A Minibinder for an Anti-Anti-Sigma Factor from Umezawaea

The surface this binder covers is made of two helices and their neighboring loops, with greasy side chains lying beside several charged ones. It belongs to an anti-anti-sigma factor from Umezawaea, possibly a single domain of that protein. Every structure and binding effect described here comes from computation, not measurement.

The target sequence: MTGPSLPLAPVGHALTIRVVRGRRSAIVRVDGEFGIDSAQRLGRELWDLCERFPFVVVDCEGLTFLGSAGLTVLLKVGIDARERRHELRFVITKPAVLAVLRVSKADTVLSVFSSMNDALAD

The starting binder, 65 residues long: LSDEFIDRAFDEMERVVRENPNYSEDEKREDLYSIRRLRRMVKNGELADLGPTEEDFYAAIKDFQ

Co-folded model of the target and the binder:
Amino acid sequence: MTGPSLPLAPVGHALTIRVVRGRRSAIVRVDGEFGIDSAQRLGRELWDLCERFPFVVVDCEGLTFLGSAGLTVLLKVGIDARERRHELRFVITKPAVLAVLRVSKADTVLSVFSSMNDALAD
Amino acid sequence: LSDEFIDRAFDEMERVVRENPNYSEDEKREDLYSIRRLRRMVKNGELADLGPTEEDFYAAIKDFQ
């Protein structure tokens, strides 16, 4: 346990965020559920990573739900990445999370992939 | 979209989860809970400014299959 060396997951649905840096890419792994504070923290992390790496993938396979706070932050980051021409990709596989994206139309804004292999390929 | 359509769409999501043979009981419980939360978000107007279409709901239902 490093970085903000936290019990990032208290009892309940707290979000954990882990960053793995490669040579040309960064992978951000998220598990749990967004709260307001963790959603904003992820947003800042993604902004910073997109400035430093040509390729950023957010592995959301462990995301259990996406509520309004998380959705708002992901939309802002996704729109900003598109405007700045950053490569920001999301791996989302849980049907309930995909359903939130579909009914909010966030799937038209975010670059969503069905597997890490697809998100890392080009 | 009418309230009737929205309720039918969420009811269908729940039915597809309940009848999916590939789900463990824990996965069914988790997804049914999440579907109820999404229905509440929609009914509370939390997504109203985004303007979902019927096709968006059909796509969501398909994802559970």
């Amino acid at each position: 346990m490093t970085g903000p060396s936290l019990p990032l997951a208290p009892v309940g649905h707290a979000l954990t965020i882990r960053v793995v840096r490669g040579r040309r890419s960064a992978i951000v792994r998220v598990d749990g559920e967004f709260g307001i504070d963790s959603a904003q923290r992820l947003g800042r992390e993604l902004w910073d990573l997109c400035e430093r790496f040509p390729f950023v993938v957010v592995d959301c396979e462990g995301l259990t739900f996406l509520g309004s706070a998380g959705l708002t932050v992901l939309l802002k980051v996704g729109i900003d990445a598109r405007e700045r021409r950053h490569e920001l990709r999301f791996v989302i596989t849980k049907p309930a999370v995909l359903a939130v994206l579909r009914v909010s139309k966030a799937d038209t804004v975010l670059s969503v992939f069905s597997s890490m292999n697809d998100a890392l390929a080009d | 979209l009418s309230d009737e359509f929205i309720d039918r769409a969420f009811d269908e999501m729940e039915r597809v989860v309940r009848e999916n043979p590939n789900y463990s009981e824990d996965e069914k419980r988790e997804d049914l809970y999440s579907i109820r939360r999404l229905r509440r978000m929609v009914k509370n107007g939390e997504l109203a400014d985004l303007g979902p279409t019927e096709e968006d709901f059909y796509a969501a239902i398909k994802d559970f299959q």

The binder lays its second, third and fourth helices over a patch that includes the target's Phe65, Ala99, Val100 and Val103. Each candidate is built from the best design so far and compared with it.

What happens with L47Y, in the binder's third helix, where Leu47 rests against the target's Ser104? Computed binding goes down sharply. The tyrosine hydrogen-bonds to the backbone of target Leu66 and meets Gly67, Ser68 and Val100, while binder Met41 loses target Gly67. The ring may be crowding its neighbor, so new contacts need not mean a better fit.

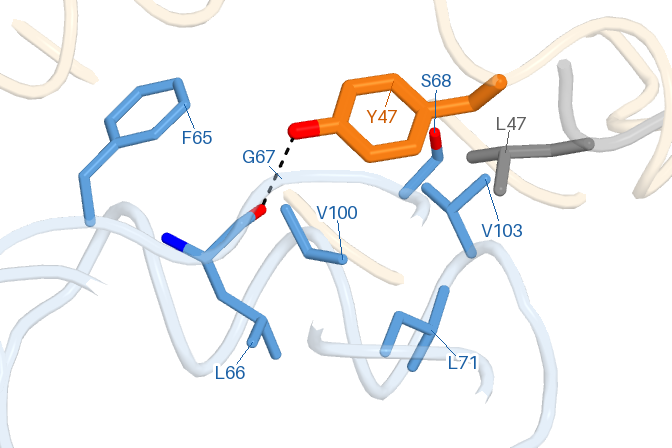
L47Y near target Leu66, Gly67, Ser68 and Val100, with the old side chain gray, the new one orange and target residues blue. These views use one predicted model apiece and draw its polar contacts as dashes; the text goes by what most predictions agree on, which may be fewer bonds.

How about A60G with D63Q, in the fourth helix? Ala60 touches the target's Ala99 and Arg102, while Asp63 touches Leu98 and forms a salt bridge with Arg102. This candidate is a far poorer predicted binder, with no reliable placement on the target. Glycine may loosen the helix and leave a gap, but the two substitutions cannot be judged separately.

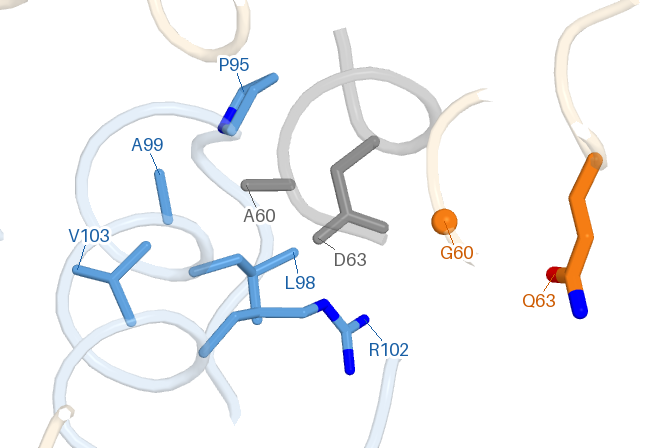
A60G and D63Q, overlaid on the earlier pose, near target Leu98, Ala99 and Arg102.

What does L50F do at the end of the third helix, where Leu50 contacts the target's Ser104? It is computed to be favorable, and becomes part of the best design so far. Phe50 keeps Ser104 and also reaches target Leu71 and Leu75, although binder Leu47 leaves Ser104. The longer, flat side chain probably covers hydrophobic surface that leucine could not reach.

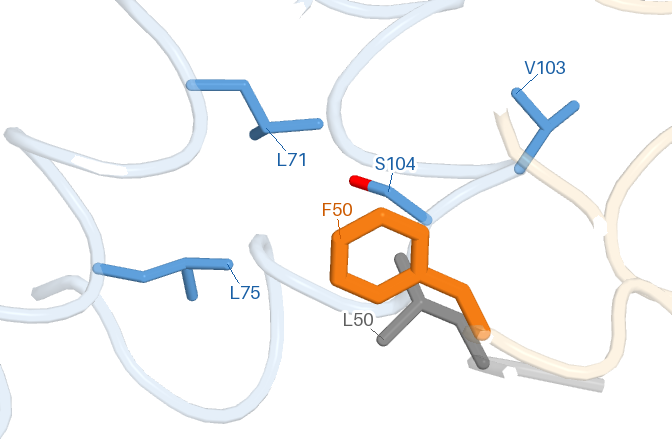
L50F beside target Leu71, Leu75, Val103 and Ser104.

What follows from L38W together with G51R? Leu38, in the second helix, lies on the target's Phe65, Ala99 and Val100, and Gly51, in a loop, just brushes Lys105. Computed binding goes down. Trp38 trades Phe65 for Val103, binder Ser34 also loses Phe65, and Arg51 still only grazes Lys105. The tryptophan's bulk may shift the helix, or the arginine may be repelled by the lysine.

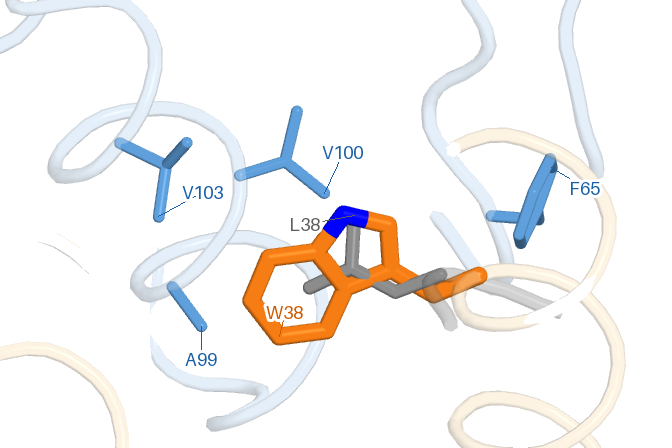
L38W among target Phe65, Ala99, Val100 and Val103.

Do E30D and R37K, both in the second helix, make a difference? Glu30 grazes the target's Lys94, and Arg37 forms a salt bridge with Glu33 while leaning on Phe65. The pair is computed to be unfavorable. Lys37 keeps both partners and Asp30 has no lasting contact, so the contacts explain little. Perhaps aspartate is too short, or lysine lies less well on an aromatic ring.

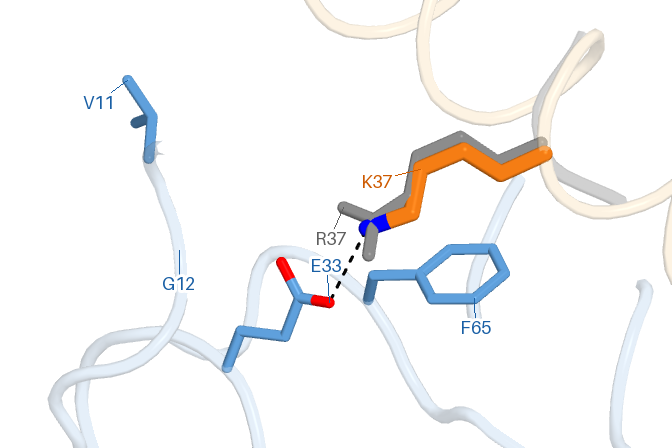
R37K near target Glu33 and Phe65.

And G51D with T53W, at two loop positions that only skim the target's Lys105? The result is a much poorer predicted binder, with no dependable bound arrangement. An acid beside a lysine sounds attractive, but glycine permits backbone angles that other residues resist, and the turn may need them. The large tryptophan could equally be responsible.

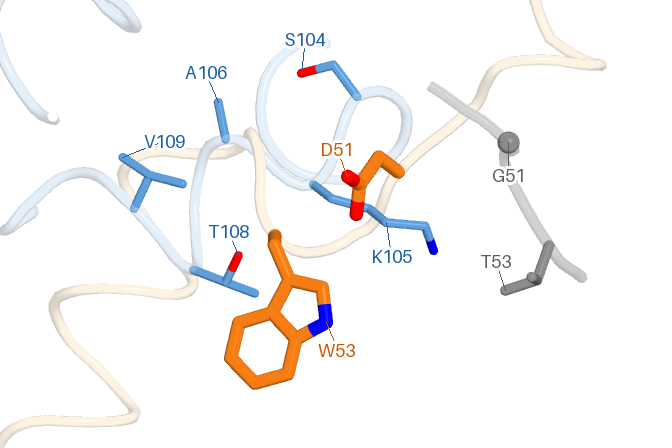
G51D and T53W, overlaid on the earlier pose, near target Ser104, Lys105 and Ala106.

What about E46K, which reverses the charge of a third-helix residue that hydrogen-bonds to the target's Ser68? Computed binding falls steeply. Lys46 holds no steady contact with the target. Ser68 sits near the start of a helix, where exposed backbone amides often welcome a negative charge, so a positive one is plausibly a bad match.

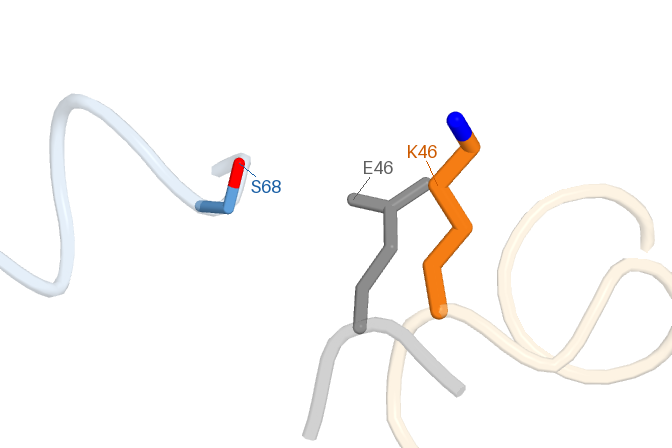
E46K beside target Ser68.

How does E46L fare alongside G51Y? Glu46 again starts with its bond to the target's Ser68, and Gly51 with its light touch on Lys105. This combination is computed to be strongly unfavorable, and its position on the target is uncertain. Losing the acid could account for that, as could putting a large ring into the turn.

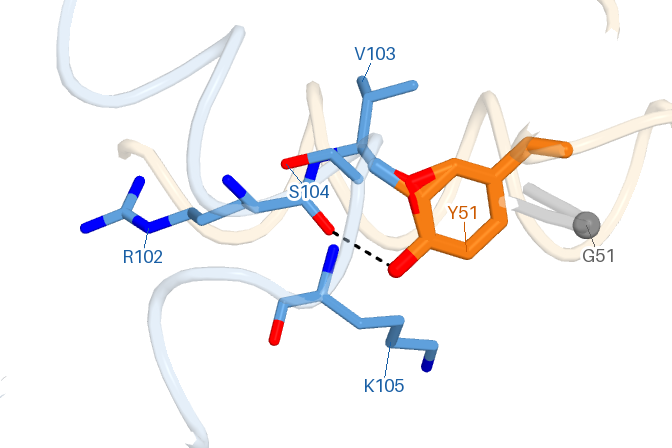
G51Y near target Arg102, Val103, Ser104 and Lys105.

What comes of pairing L38K with D56L? Leu38 covers the target's Phe65, Ala99 and Val100, while Asp56, in the fourth helix, touches Arg102 and forms a salt bridge with Lys105. Computed binding goes down a long way, and no convincing complex emerges. One substitution puts a charge on a greasy patch and the other removes a charge pair, so either could be costly.

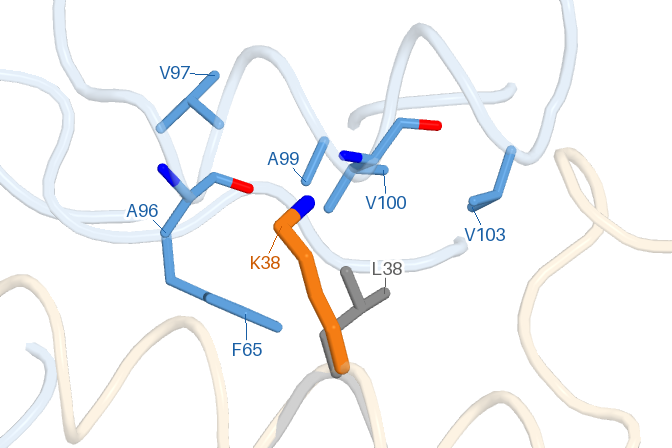
L38K, overlaid on the earlier pose, among target Phe65, Ala99, Val100 and Val103.

What would P52D do in the loop, where Pro52 sits against the target's Val103? It makes a far poorer predicted binder, whose placement cannot be trusted. Proline offers a nonpolar ring and stiffens the backbone, and aspartate probably gives up both benefits.

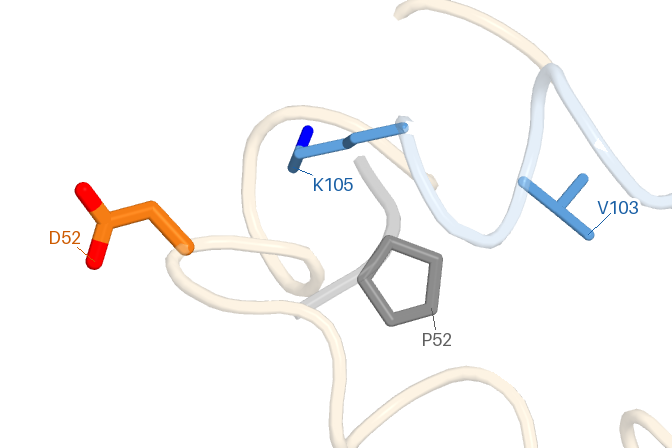
P52D, overlaid on the earlier pose, near target Val103 and Lys105.

Where does E46D lead, shortening the side chain that hydrogen-bonds to the target's Ser68? Computed binding is essentially unchanged, and Glu46 stays. Asp46 only brushes Ser68. Set beside the lysine and leucine candidates, this suggests that the negative charge matters more than that particular hydrogen bond.

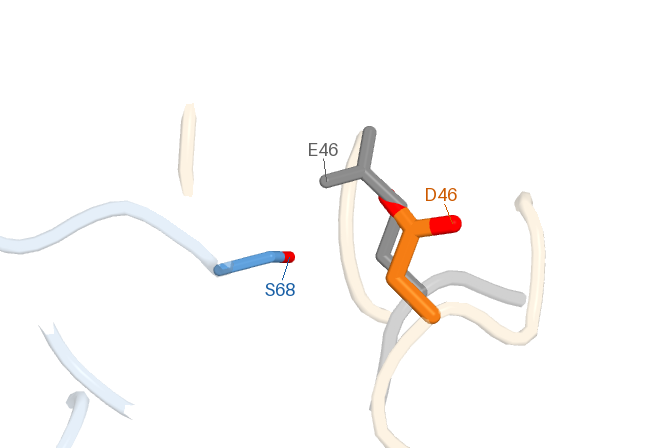
E46D beside target Ser68.

What is the effect of F64G, at the end of the fourth helix, where Phe64 lies over the target's Pro95 and Ala96? It is computed to be highly unfavorable, leaving no well-defined bound position. The ring likely anchors this end of the binder on small nonpolar residues, and glycine has no side chain to take its place.

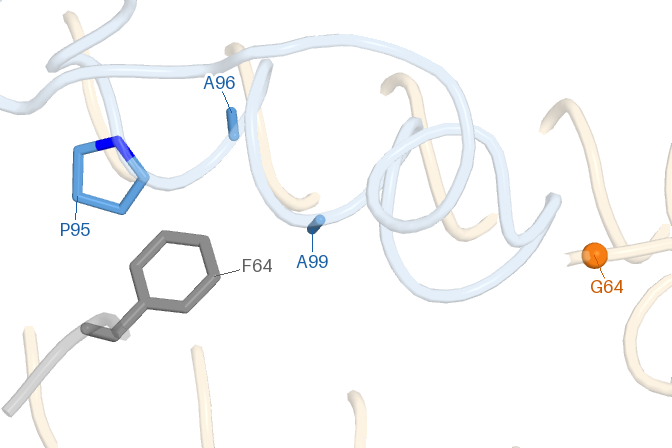
F64G, overlaid on the earlier pose, near target Pro95, Ala96 and Ala99.

What happens when S34G joins D63S? Ser34, in the second helix, touches the target's Phe65, and Asp63 has its contact with Leu98 and its salt bridge to Arg102. Computed binding goes up, and both substitutions are carried forward. Gly34 only skims target Phe65 and Ala96, while Ser63 gives up the salt bridge and nestles against Pro95, Leu98 and Ala99. Binder Glu30 and Asp31 now reach target Lys94 and Pro95, though binder Ala60 leaves Arg102. Smaller side chains may let the helices settle closer, but neither substitution can claim the credit alone.

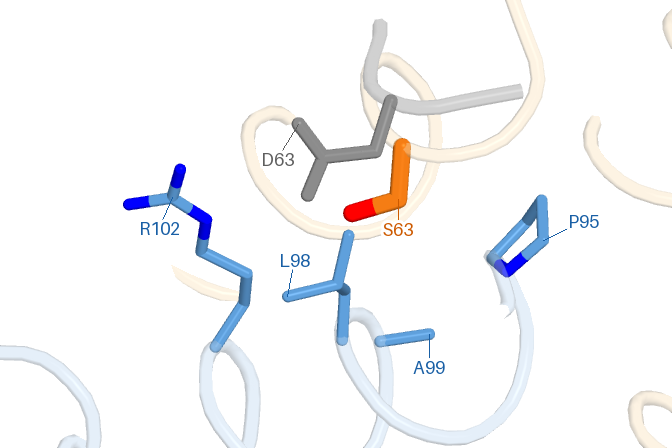
D63S among target Pro95, Leu98, Ala99 and Arg102.

Do Y58P and Q65E matter, when neither Tyr58 in the fourth helix nor Gln65 at the binder's tip has a steady target contact? Together they give a much poorer predicted binder that finds no clear seat. Proline cannot donate a backbone hydrogen bond, so it may break a helix that carries many of the contacting residues.

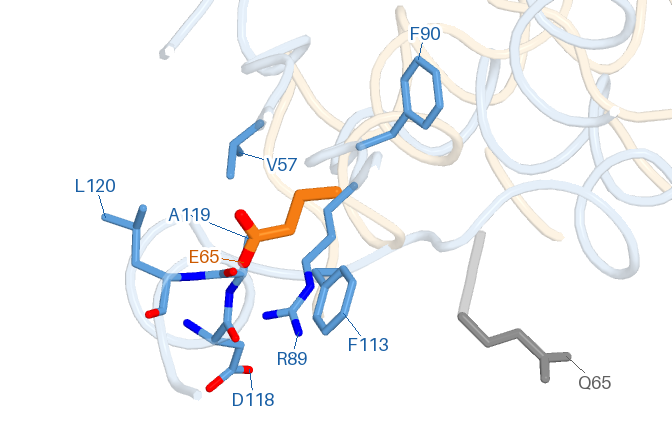
Q65E, overlaid on the earlier pose, with target Arg89, Phe90 and Phe113.

What if Y58P comes with D26E instead? Asp26, in the second helix, likewise makes no lasting contact with the target. Computed binding again drops sharply, with no reliable complex. Proline is never tested alone, but it is common to both candidates and its partners are mild changes, which makes it the likelier cause.

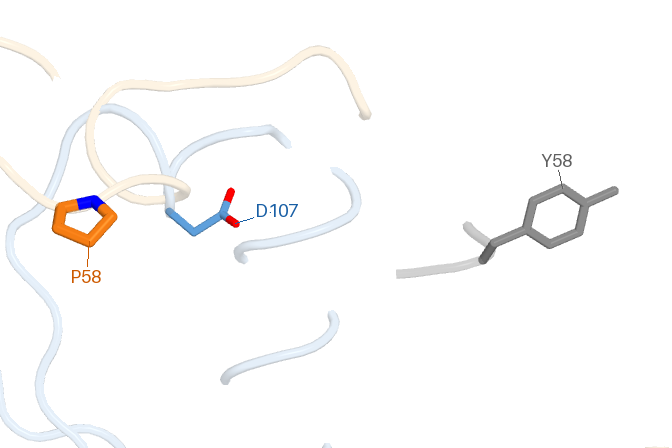
Y58P, overlaid on the earlier pose, with target Asp107.

How do F50T and A59I play out? Phe50 contacts the target's Leu71, Leu75 and Ser104, and its backbone hydrogen-bonds to Lys105, while Ala59 in the fourth helix touches Arg102. The pair is computed to be unfavorable. Thr50 merely grazes Lys105, and Ile59 keeps Arg102. Binder Asp56 gains a salt bridge with Arg102, but that apparently does not make up for uncovering the two leucines. The isoleucine may also play a part.

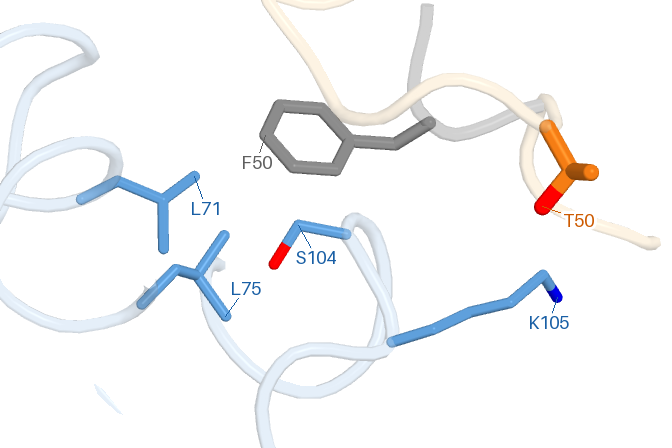
F50T near target Leu71, Leu75, Ser104 and Lys105.

The best design overall carries S34G, L50F and D63S. It is a better predicted binder than the starting design, and its interface is modelled with confidence.

Its sequence: LSDEFIDRAFDEMERVVRENPNYSEDEKREDLYGIRRLRRMVKNGELADFGPTEEDFYAAIKSFQ

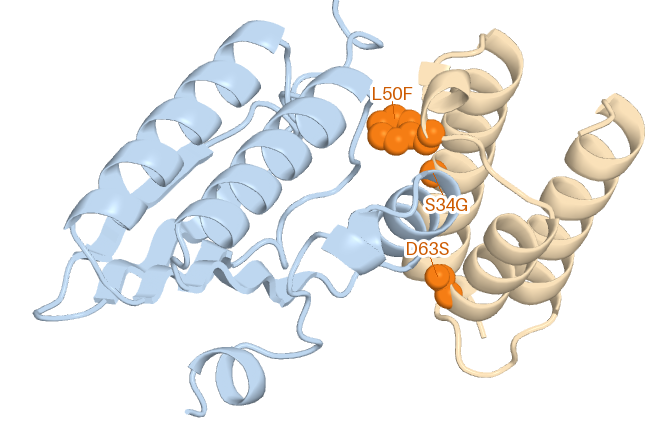
The final complex, with the target pale blue, the binder pale orange and the side chains that differ from the start as orange spheres.

What, then, does this target want? The predictions favor a nonpolar center: binder Leu38 on target Ala99 and Val100, and binder Leu47 and Pro52 on target Val103. They favor aromatic rings on either side, with binder Phe50 reaching target Leu71 and Leu75, and binder Phe64 covering target Pro95 and Ala96. Small residues appear to suit binder positions 34, 51, 60 and 63, although these were only changed in pairs.

Around the rim, the predictions favor an acid at binder position 46 near target Ser68 and, less certainly, binder Glu30, Arg37 and Asp56 facing target Lys94, Glu33 and Lys105. They weigh against tyrosine at binder position 47, a positive charge at 46, charges in the greasy center, and proline within the fourth helix, even at a position facing away from the target.